# Shaping a minibinder for muconolactone Delta-isomerase

The target, muconolactone Delta-isomerase from Actinomycetota: MPEFLVHIEIVWPPGRDDEQEREEIFAAELLQGQRLAGAGHLRRLWRIPGRWANWSLYDVPDATVLHEALTSLPLHPWMDIQVHPLAEHPNDPRALGIDPPAPAKETS

The starting design, a 75-residue minibinder: SKSISELADELIEMLVAKLVRKYRKEVKKRAEEEGLTPEEIEMAVKFGAEKFFAILQKNRPEIEAFVKKLVEEAQ

The two are predicted to dock like this:
């Protein structure tokens, strides 16, 4: 199944200061992210230090499903999104069955 | 009708929103002391929401058991 690296930065406009609305949007965003993870679509999420931004790894059948996932997020209207589709690489260590070294405790 | 899991989702969403609303007061006090911008305040509030959500999800089995009991008592 295709993988997509997604960069998201939040551009929250000044003057939208309804505190109740903001908390509800933040809570809904987190719940929707969990639903995407539970469906197997959102595989990883990384915070970018010092910025209101993240990288995420999506595992979805195609770009249409990716678009639906991203637009389903309540914060979508305030997201600056960059999508990087990834193709399989024949030398990917996982594709070649190359595992990381085992922990050192195996020498008894 | 909604499943136990869907009702638990709604309860968690509501609890996060309420806890974060109270937490915002603390963030604003710190912002006045440290000179944070409005964007930094919102980022700190969102990070608090993420922490509350993670705590509630870690306790999800207990939350679902509570919701199930309530649904059974309402029948």
């Amino acid at each position: 199944m295709p993988e997509f690296l997604v960069h998201i930065e939040i551009v929250w406009p000044p003057g939208r200061d309804d505190e109740q609305e903001r908390e509800e949007i933040f809570a809904a965003e987190l719940l929707q992210g969990q639903r995407l993870a539970g469906a197997g679509h959102l595989r990883r999420l990384w915070r970018i230090p010092g910025r209101w931004a993240n990288w995420s790894l999506y595992d979805v059948p195609d770009a249409t499903v990716l678009h639906e996932a991203l637009t389903s997020l309540p914060l979508h209207p305030w997201m600056d999104i960059q999508v990087h589709p990834l193709a399989e690489h024949p030398n990917d260590p996982r594709a070649l069955g190359i595992d990381p070294p085992a922990p050192a405790k195996e020498t008894s | 009708s909604k499943s136990i899991s869907e009702l638990a989702d709604e309860l968690i969403e509501m609890l996060v929103a309420k806890l974060v609303r109270k937490y915002r007061k603390e963030v604003k006090k710190r912002a006045e002391e440290e000179g944070l911008t409005p964007e930094e305040i919102e980022m700190a509030v969102k990070f608090g929401a993420e922490k509350f959500f993670a705590i509630l999800q870690k306790n999800r089995p207990e939350i679902e058991a509570f919701v199930k009991k309530l649904v059974e008592e309402a029948q």

The site follows a target helix that carries charged residues at one end (Arg22, Glu23, Glu24) and nonpolar ones farther along (Phe26, Ala27, Leu30, Leu31). Nearby, the target's loops present Trp12 and Trp52, and a strand presents Arg47.

All structures and binding changes here are computational predictions, not experimental observations. Each round mutates the parent, meaning the best design so far. The first parent is the starting design, which cannot be placed on the target with confidence.

## The aromatic patch and its surroundings

Round 1 makes Lys46Ile in the binder's second helix, which is predicted to improve binding greatly. The binder now takes a definite position, with Ile46 against the target's Phe26 and Trp52. These rings probably accept a nonpolar side chain more readily than lysine, whose charge is costly to bury. This variant becomes the parent.

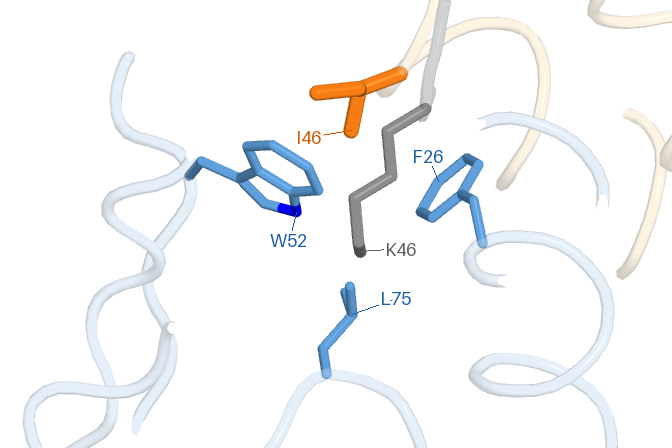
Lys46Ile beside target Phe26 and Trp52, with the old side chain gray, the new one orange and target residues blue. Dashes in these pictures mark polar contacts in a single prediction; the text counts only contacts that most of the models share.

Round 2 pairs Met43Val with Phe53Ile on the same helix and is predicted to impair binding severely. In the parent, Met43 lies against target Trp52, while Phe53 covers target Leu30, Leu31 and Gln34. The variant has no dependable placement. Its shorter, branched side chains may fail to reach those surfaces, though either mutation could be responsible.

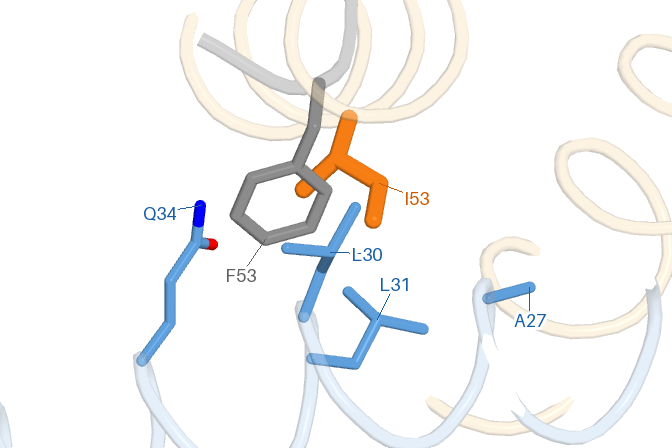
Phe53Ile near target Leu30, Leu31 and Gln34.

Ala17Thr and Arg24Gln, made in the first helix in round 3, are predicted to impair binding. Thr17 keeps alanine's contact with target Glu24 and adds target Glu23. Gln24 escapes the like charge of target Arg22, but trades a salt bridge with target Glu23 for a hydrogen bond to target Glu19. That may be a poor exchange, and the parent stays.

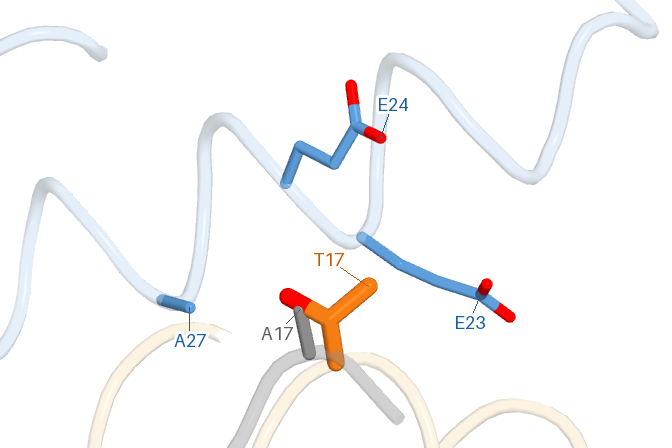
Ala17Thr near target Glu23, Glu24 and Ala27.

Round 4 combines Ile46Ala and Phe47Asn, and the pair is predicted to improve binding. Ala46 still meets target Phe26 and Trp52. Where the binder's Phe47 rests against target Arg47, Gly50 and Arg51, asparagine instead hydrogen-bonds to Arg47, plausibly a better match for this polar edge.

Contacts also shift elsewhere. Binder Arg21 gains a salt bridge to target Glu24 and binder Glu42 reaches target Trp12, while binder Asp9 loses its bridge to target Arg35. Neither mutation can take sole credit, and both carry forward.

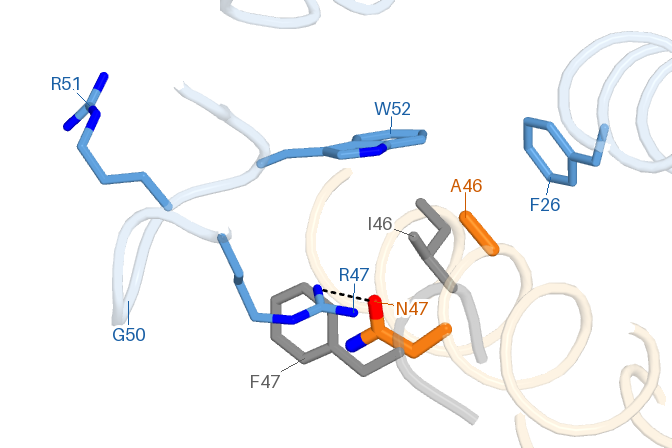
Ile46Ala and Phe47Asn among target Phe26, Arg47, Arg51 and Trp52.

## The charged rim and the nonpolar center

In round 5, Arg24Asn with Glu50Ile is predicted to impair binding sharply. The parent has salt bridges from its Arg24 to target Glu23 and from its Glu50 to target Arg47. Neutral replacements can form neither, so each binder helix loses a charge pairing, which may explain why the binder's position becomes uncertain.

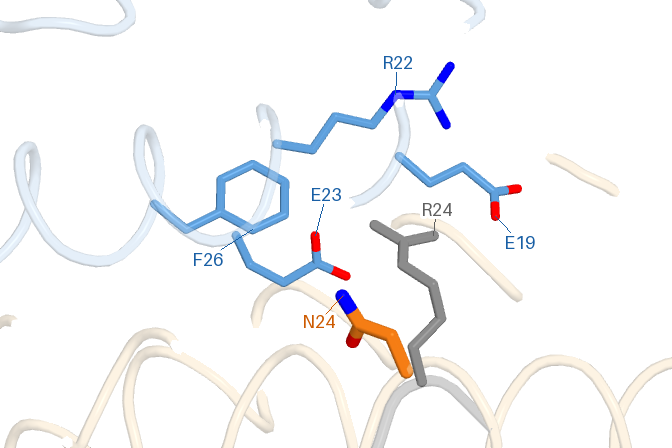
Arg24Asn overlaid on the parent's pose, near target Glu19, Arg22 and Glu23.

Round 6 tries Ala49Phe alone, which is predicted to impair binding greatly. The alanine, on the second helix, only grazes target Phe26 and Leu30. A ring might seem a natural way to extend that contact, but no reliable complex emerges, suggesting that the space is too tight.

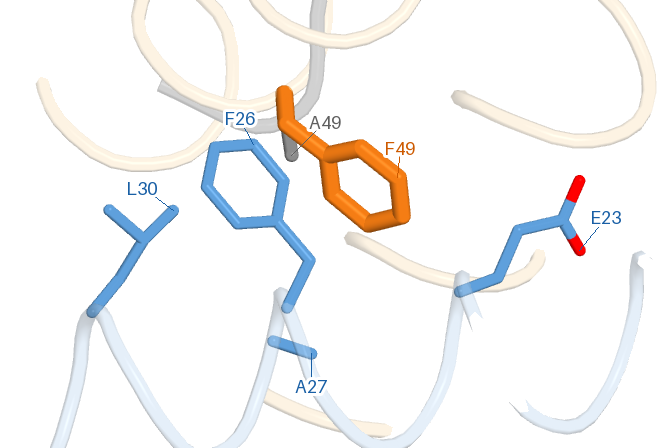
Ala49Phe beside target Phe26, Ala27 and Leu30.

Glu42Arg and Glu50Leu come together in round 7 and are predicted to impair binding severely. The parent's Glu42 nestles among target Trp12, Arg22 and Trp52, forming a salt bridge with the arginine. Reversing its charge probably brings repulsion, while Leu50 gives up the bridge to target Arg47. The variant has no clear docking position.

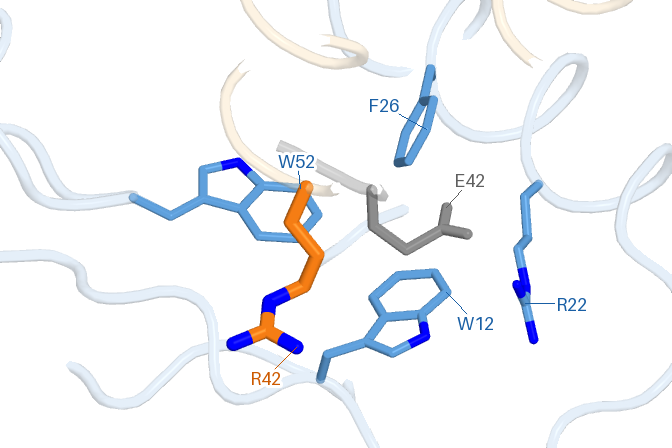
Glu42Arg overlaid on the parent's pose, among target Trp12, Arg22 and Trp52.

Round 8, Arg21Met plus Glu50Gln, is predicted to impair binding by a wide margin. The parent's Arg21 touches target Gln20 and Glu23 and pairs with target Glu24. Methionine and glutamine roughly preserve side-chain bulk but remove the charges, including the partner for target Arg47. The uncertain placement that follows hints that shape alone is insufficient at one or both positions.

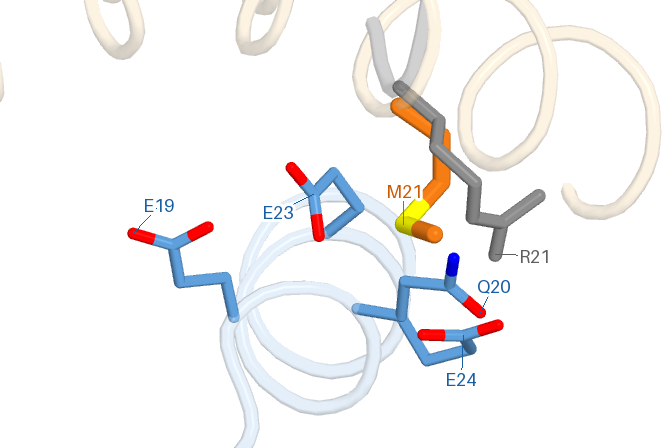
Arg21Met overlaid on the parent's pose, near target Gln20, Glu23 and Glu24.

Round 9 brings Glu39Ser and Phe53Lys, which are predicted to impair binding strongly. The complex is no longer well defined. The parent's Glu39 merely brushes target Ile10 and Trp52, so suspicion falls mainly on Lys53, which puts a charge where a ring covers target Leu30 and Leu31.

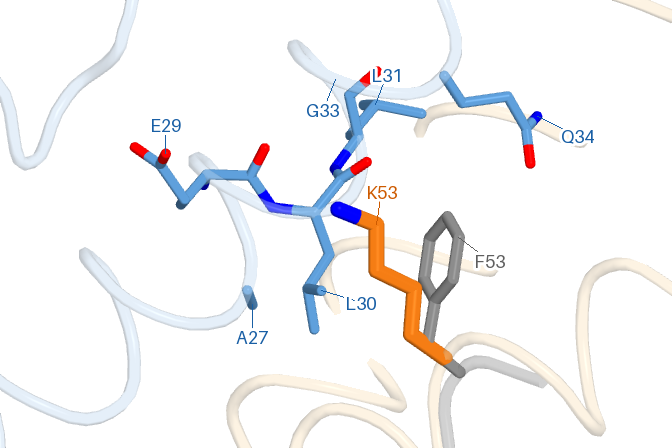
Phe53Lys overlaid on the parent's pose, beside target Leu30, Leu31 and Gln34.

## Along the target helix

Val20His, the sole mutation in round 10, is predicted to impair binding greatly. Valine, on the first helix, contacts target Glu23, and histidine reaches target Phe26 as well. Binder Met43 and Ala49 also gain contacts, but binder Glu42 loses its packing with target Trp12 and Arg22, and binder Val45 leaves target Phe26. The larger ring seems to disturb the second helix's fit, so an added contact need not help.

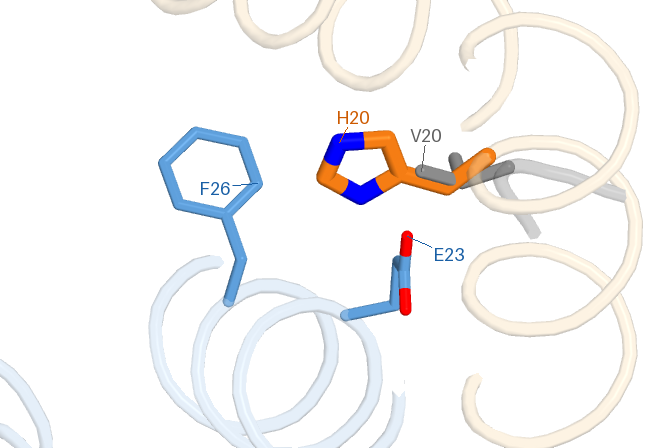
Val20His beside target Glu23 and Phe26.

Round 11 makes Arg24Leu and Phe53Leu, a combination predicted to impair binding severely. Leu24 cannot keep the salt bridge to target Glu23, and Leu53 offers target Leu30 and Leu31 less surface than phenylalanine does. Either loss could explain the lack of a convincing complex.

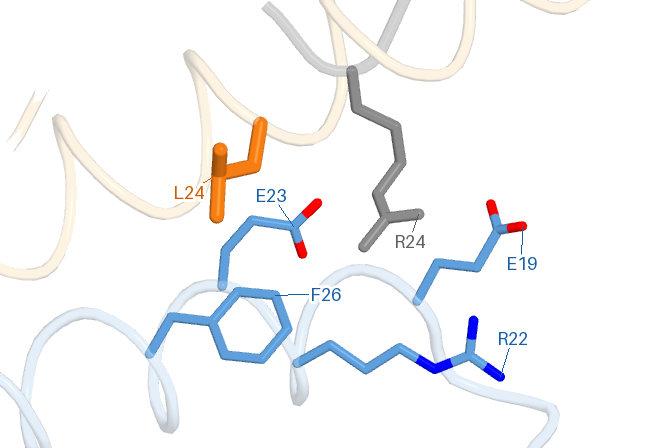
Arg24Leu overlaid on the parent's pose, near target Glu19, Arg22 and Glu23.

In round 12, Val16Ala is predicted to impair binding sharply. The parent's valine, on the first helix, sits against target Ala27, and trimming it leaves the binder without a reliable position. Because the target's side chain is so short, the binder probably has to supply the bulk that closes the gap.

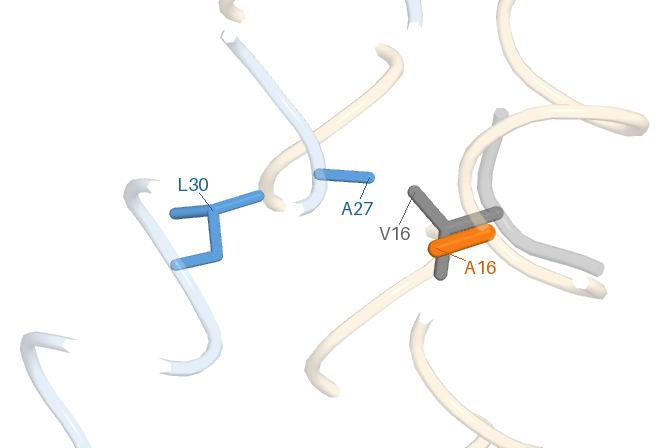
Val16Ala opposite target Ala27 and Leu30.

Round 13 joins Lys28Ala to Glu50Leu and is predicted to impair binding heavily. Both mutations remove salt bridges, from binder Lys28 to target Glu19 and from binder Glu50 to target Arg47, and the docking becomes doubtful. Every variant lacking Glu50 has fared badly, although each carries another mutation too.

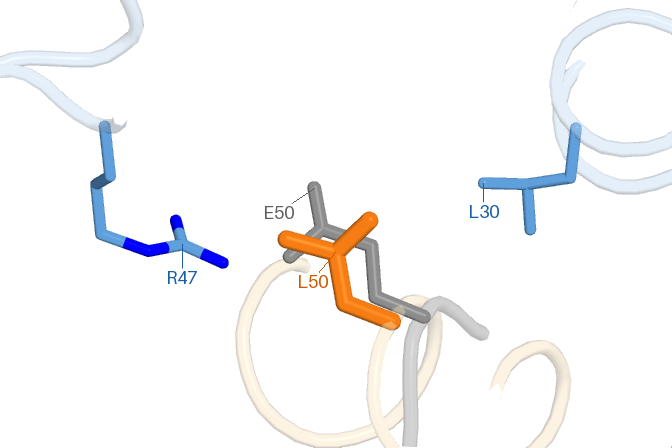
Glu50Leu overlaid on the parent's pose, near target Leu30 and Arg47.

Val20Thr and Arg21Lys, in round 14, are together predicted to improve binding. Threonine keeps valine's branched shape and its contact with target Glu23, adding a hydroxyl that may suit these polar surroundings. Lys21 also touches Glu23, but lacks arginine's contact with target Gln20 and its salt bridge to target Glu24. The contacts do not readily explain the gain. Both mutations enter the parent.

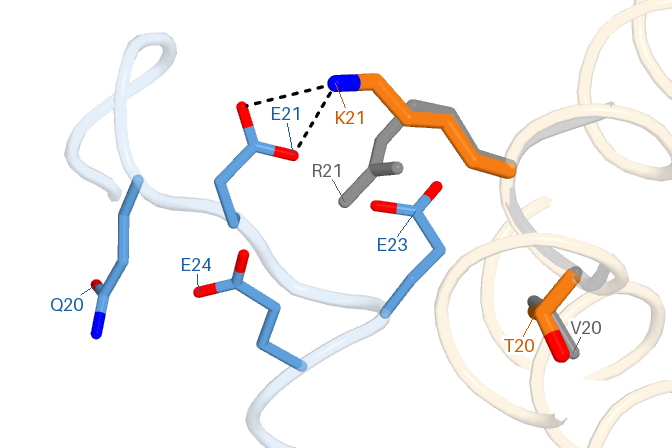
Val20Thr and Arg21Lys near target Gln20, Glu23 and Glu24.

## The outer contacts and the tryptophan pair

Round 15 tests Asn47Glu, which is predicted to leave binding about the same. The hydrogen bond to target Arg47 gives way to a salt bridge and close packing. Binder Glu50 already pairs with that arginine in the parent, so another acid may add little. The parent keeps Asn47.

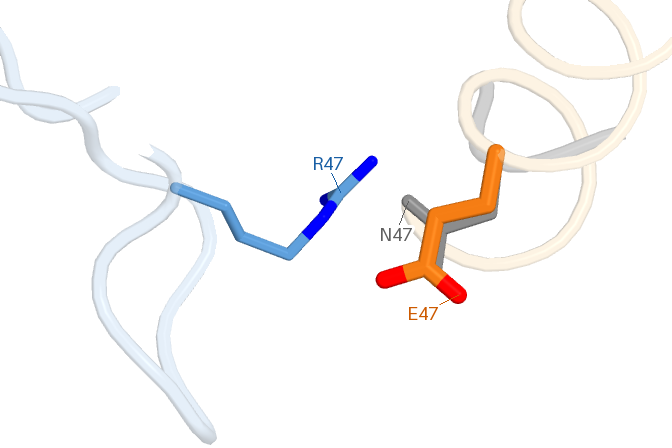
The binder's Asn47Glu beside the target's Arg47.

Asp9Tyr and Thr20Arg, both in the first helix, are predicted in round 16 to impair binding greatly. The parent's Asp9 touches target Leu31 and its Thr20 touches target Glu23, whereas the variant cannot be placed reliably. Crowding at position 20 would fit the histidine result, but the tyrosine may also contribute.

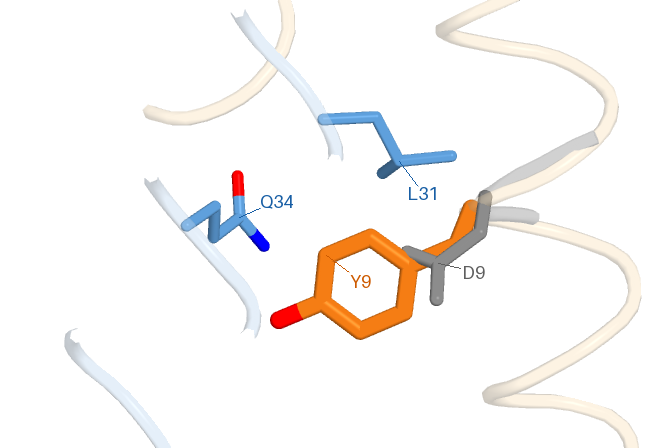
Asp9Tyr overlaid on the parent's pose, near target Leu31 and Gln34.

Round 17 combines Glu42Phe with Glu50Leu and is predicted to impair binding severely. Phenylalanine could in principle suit target Trp12 and Trp52, yet no trustworthy arrangement appears. Extra nonpolar surface apparently cannot replace the salt bridges to target Arg22 and Arg47.

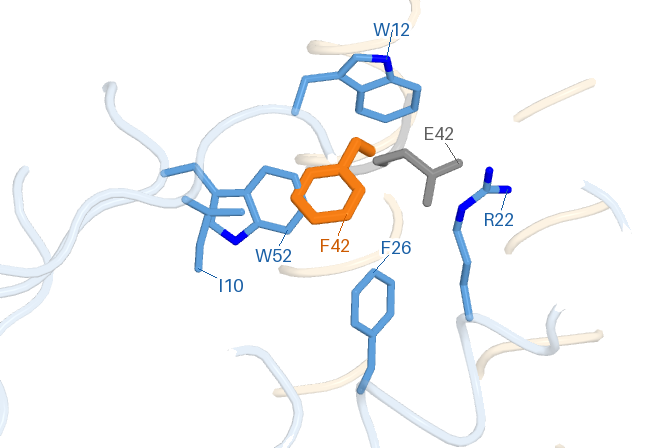
Glu42Phe overlaid on the parent's pose, among target Trp12, Arg22 and Trp52.

In round 18, Glu39Arg and Met43Glu are predicted to impair binding strongly. The parent's Glu39 only skims target Ile10, Trp12 and Trp52, while its Met43 lies along target Arg51 and Trp52. The variant's position is unresolved, perhaps because glutamate is a poor substitute for methionine against a ring, or because the new arginine crowds the edge of the site.

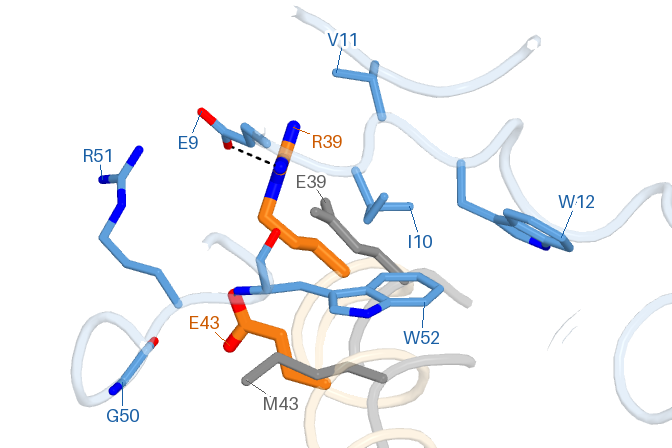
Glu39Arg and Met43Glu near target Ile10, Trp12, Arg51 and Trp52.

Round 19 makes Glu42Gln alone, and it is predicted to impair binding greatly. Glutamine is nearly the same size as glutamate and should fit beside target Trp12 and Trp52, but it cannot form the salt bridge with target Arg22. That so small a change leaves the complex undefined points to the negative charge itself.

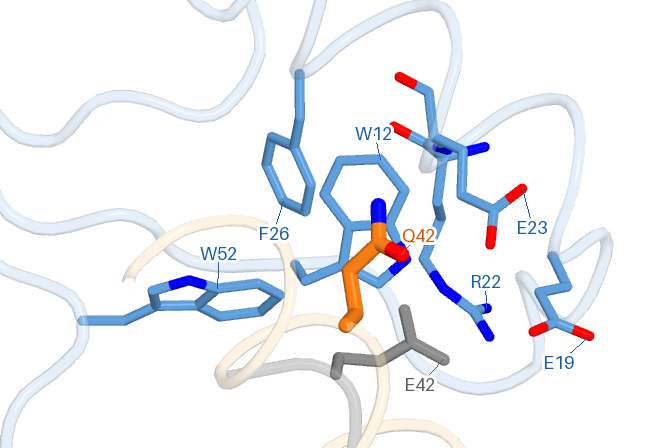
Glu42Gln among target Trp12, Arg22 and Trp52.

## The whole interface

The best design overall comes from round 14. It differs from the start by Val20Thr, Arg21Lys, Lys46Ala and Phe47Asn, has a confidently modelled interface, and is predicted to bind far better.

Its sequence: SKSISELADELIEMLVAKLTKKYRKEVKKRAEEEGLTPEEIEMAVANGAEKFFAILQKNRPEIEAFVKKLVEEAQ

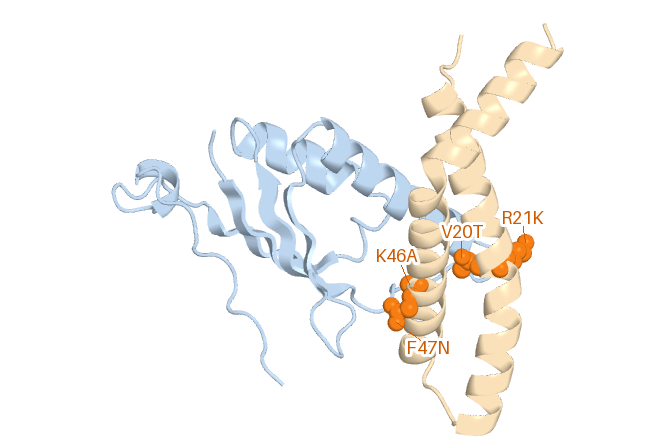
The final complex, with the target pale blue, the binder pale orange and side chains that differ from the start as orange spheres.

The predictions favor two binder helices with a closely fitted nonpolar center. Position 46 suits alanine or isoleucine, rather than lysine, against target Phe26 and Trp52. Size appears to matter in both directions: position 16 prefers valine to alanine opposite target Ala27, while position 49 prefers alanine to phenylalanine. The binder's Phe53, over target Leu30 and Leu31, and its Met43, against target Trp52, look worth keeping, though neither is changed alone.

Around that center, the predictions favor complementary charges. The clearest case is an acid at binder position 42, facing target Arg22. Paired mutations also support binder Glu50 opposite target Arg47 and binder Arg24 opposite target Glu23. Binder position 47 accepts asparagine or glutamate as a polar partner for the target's Arg47, and position 20 suits a compact, branched threonine or valine.

The changes to avoid, on these predictions, are placing charges against the nonpolar center, adding bulk at binder positions 20 and 49, trimming position 16, and removing the acids that face the target's Arg22 and Arg47.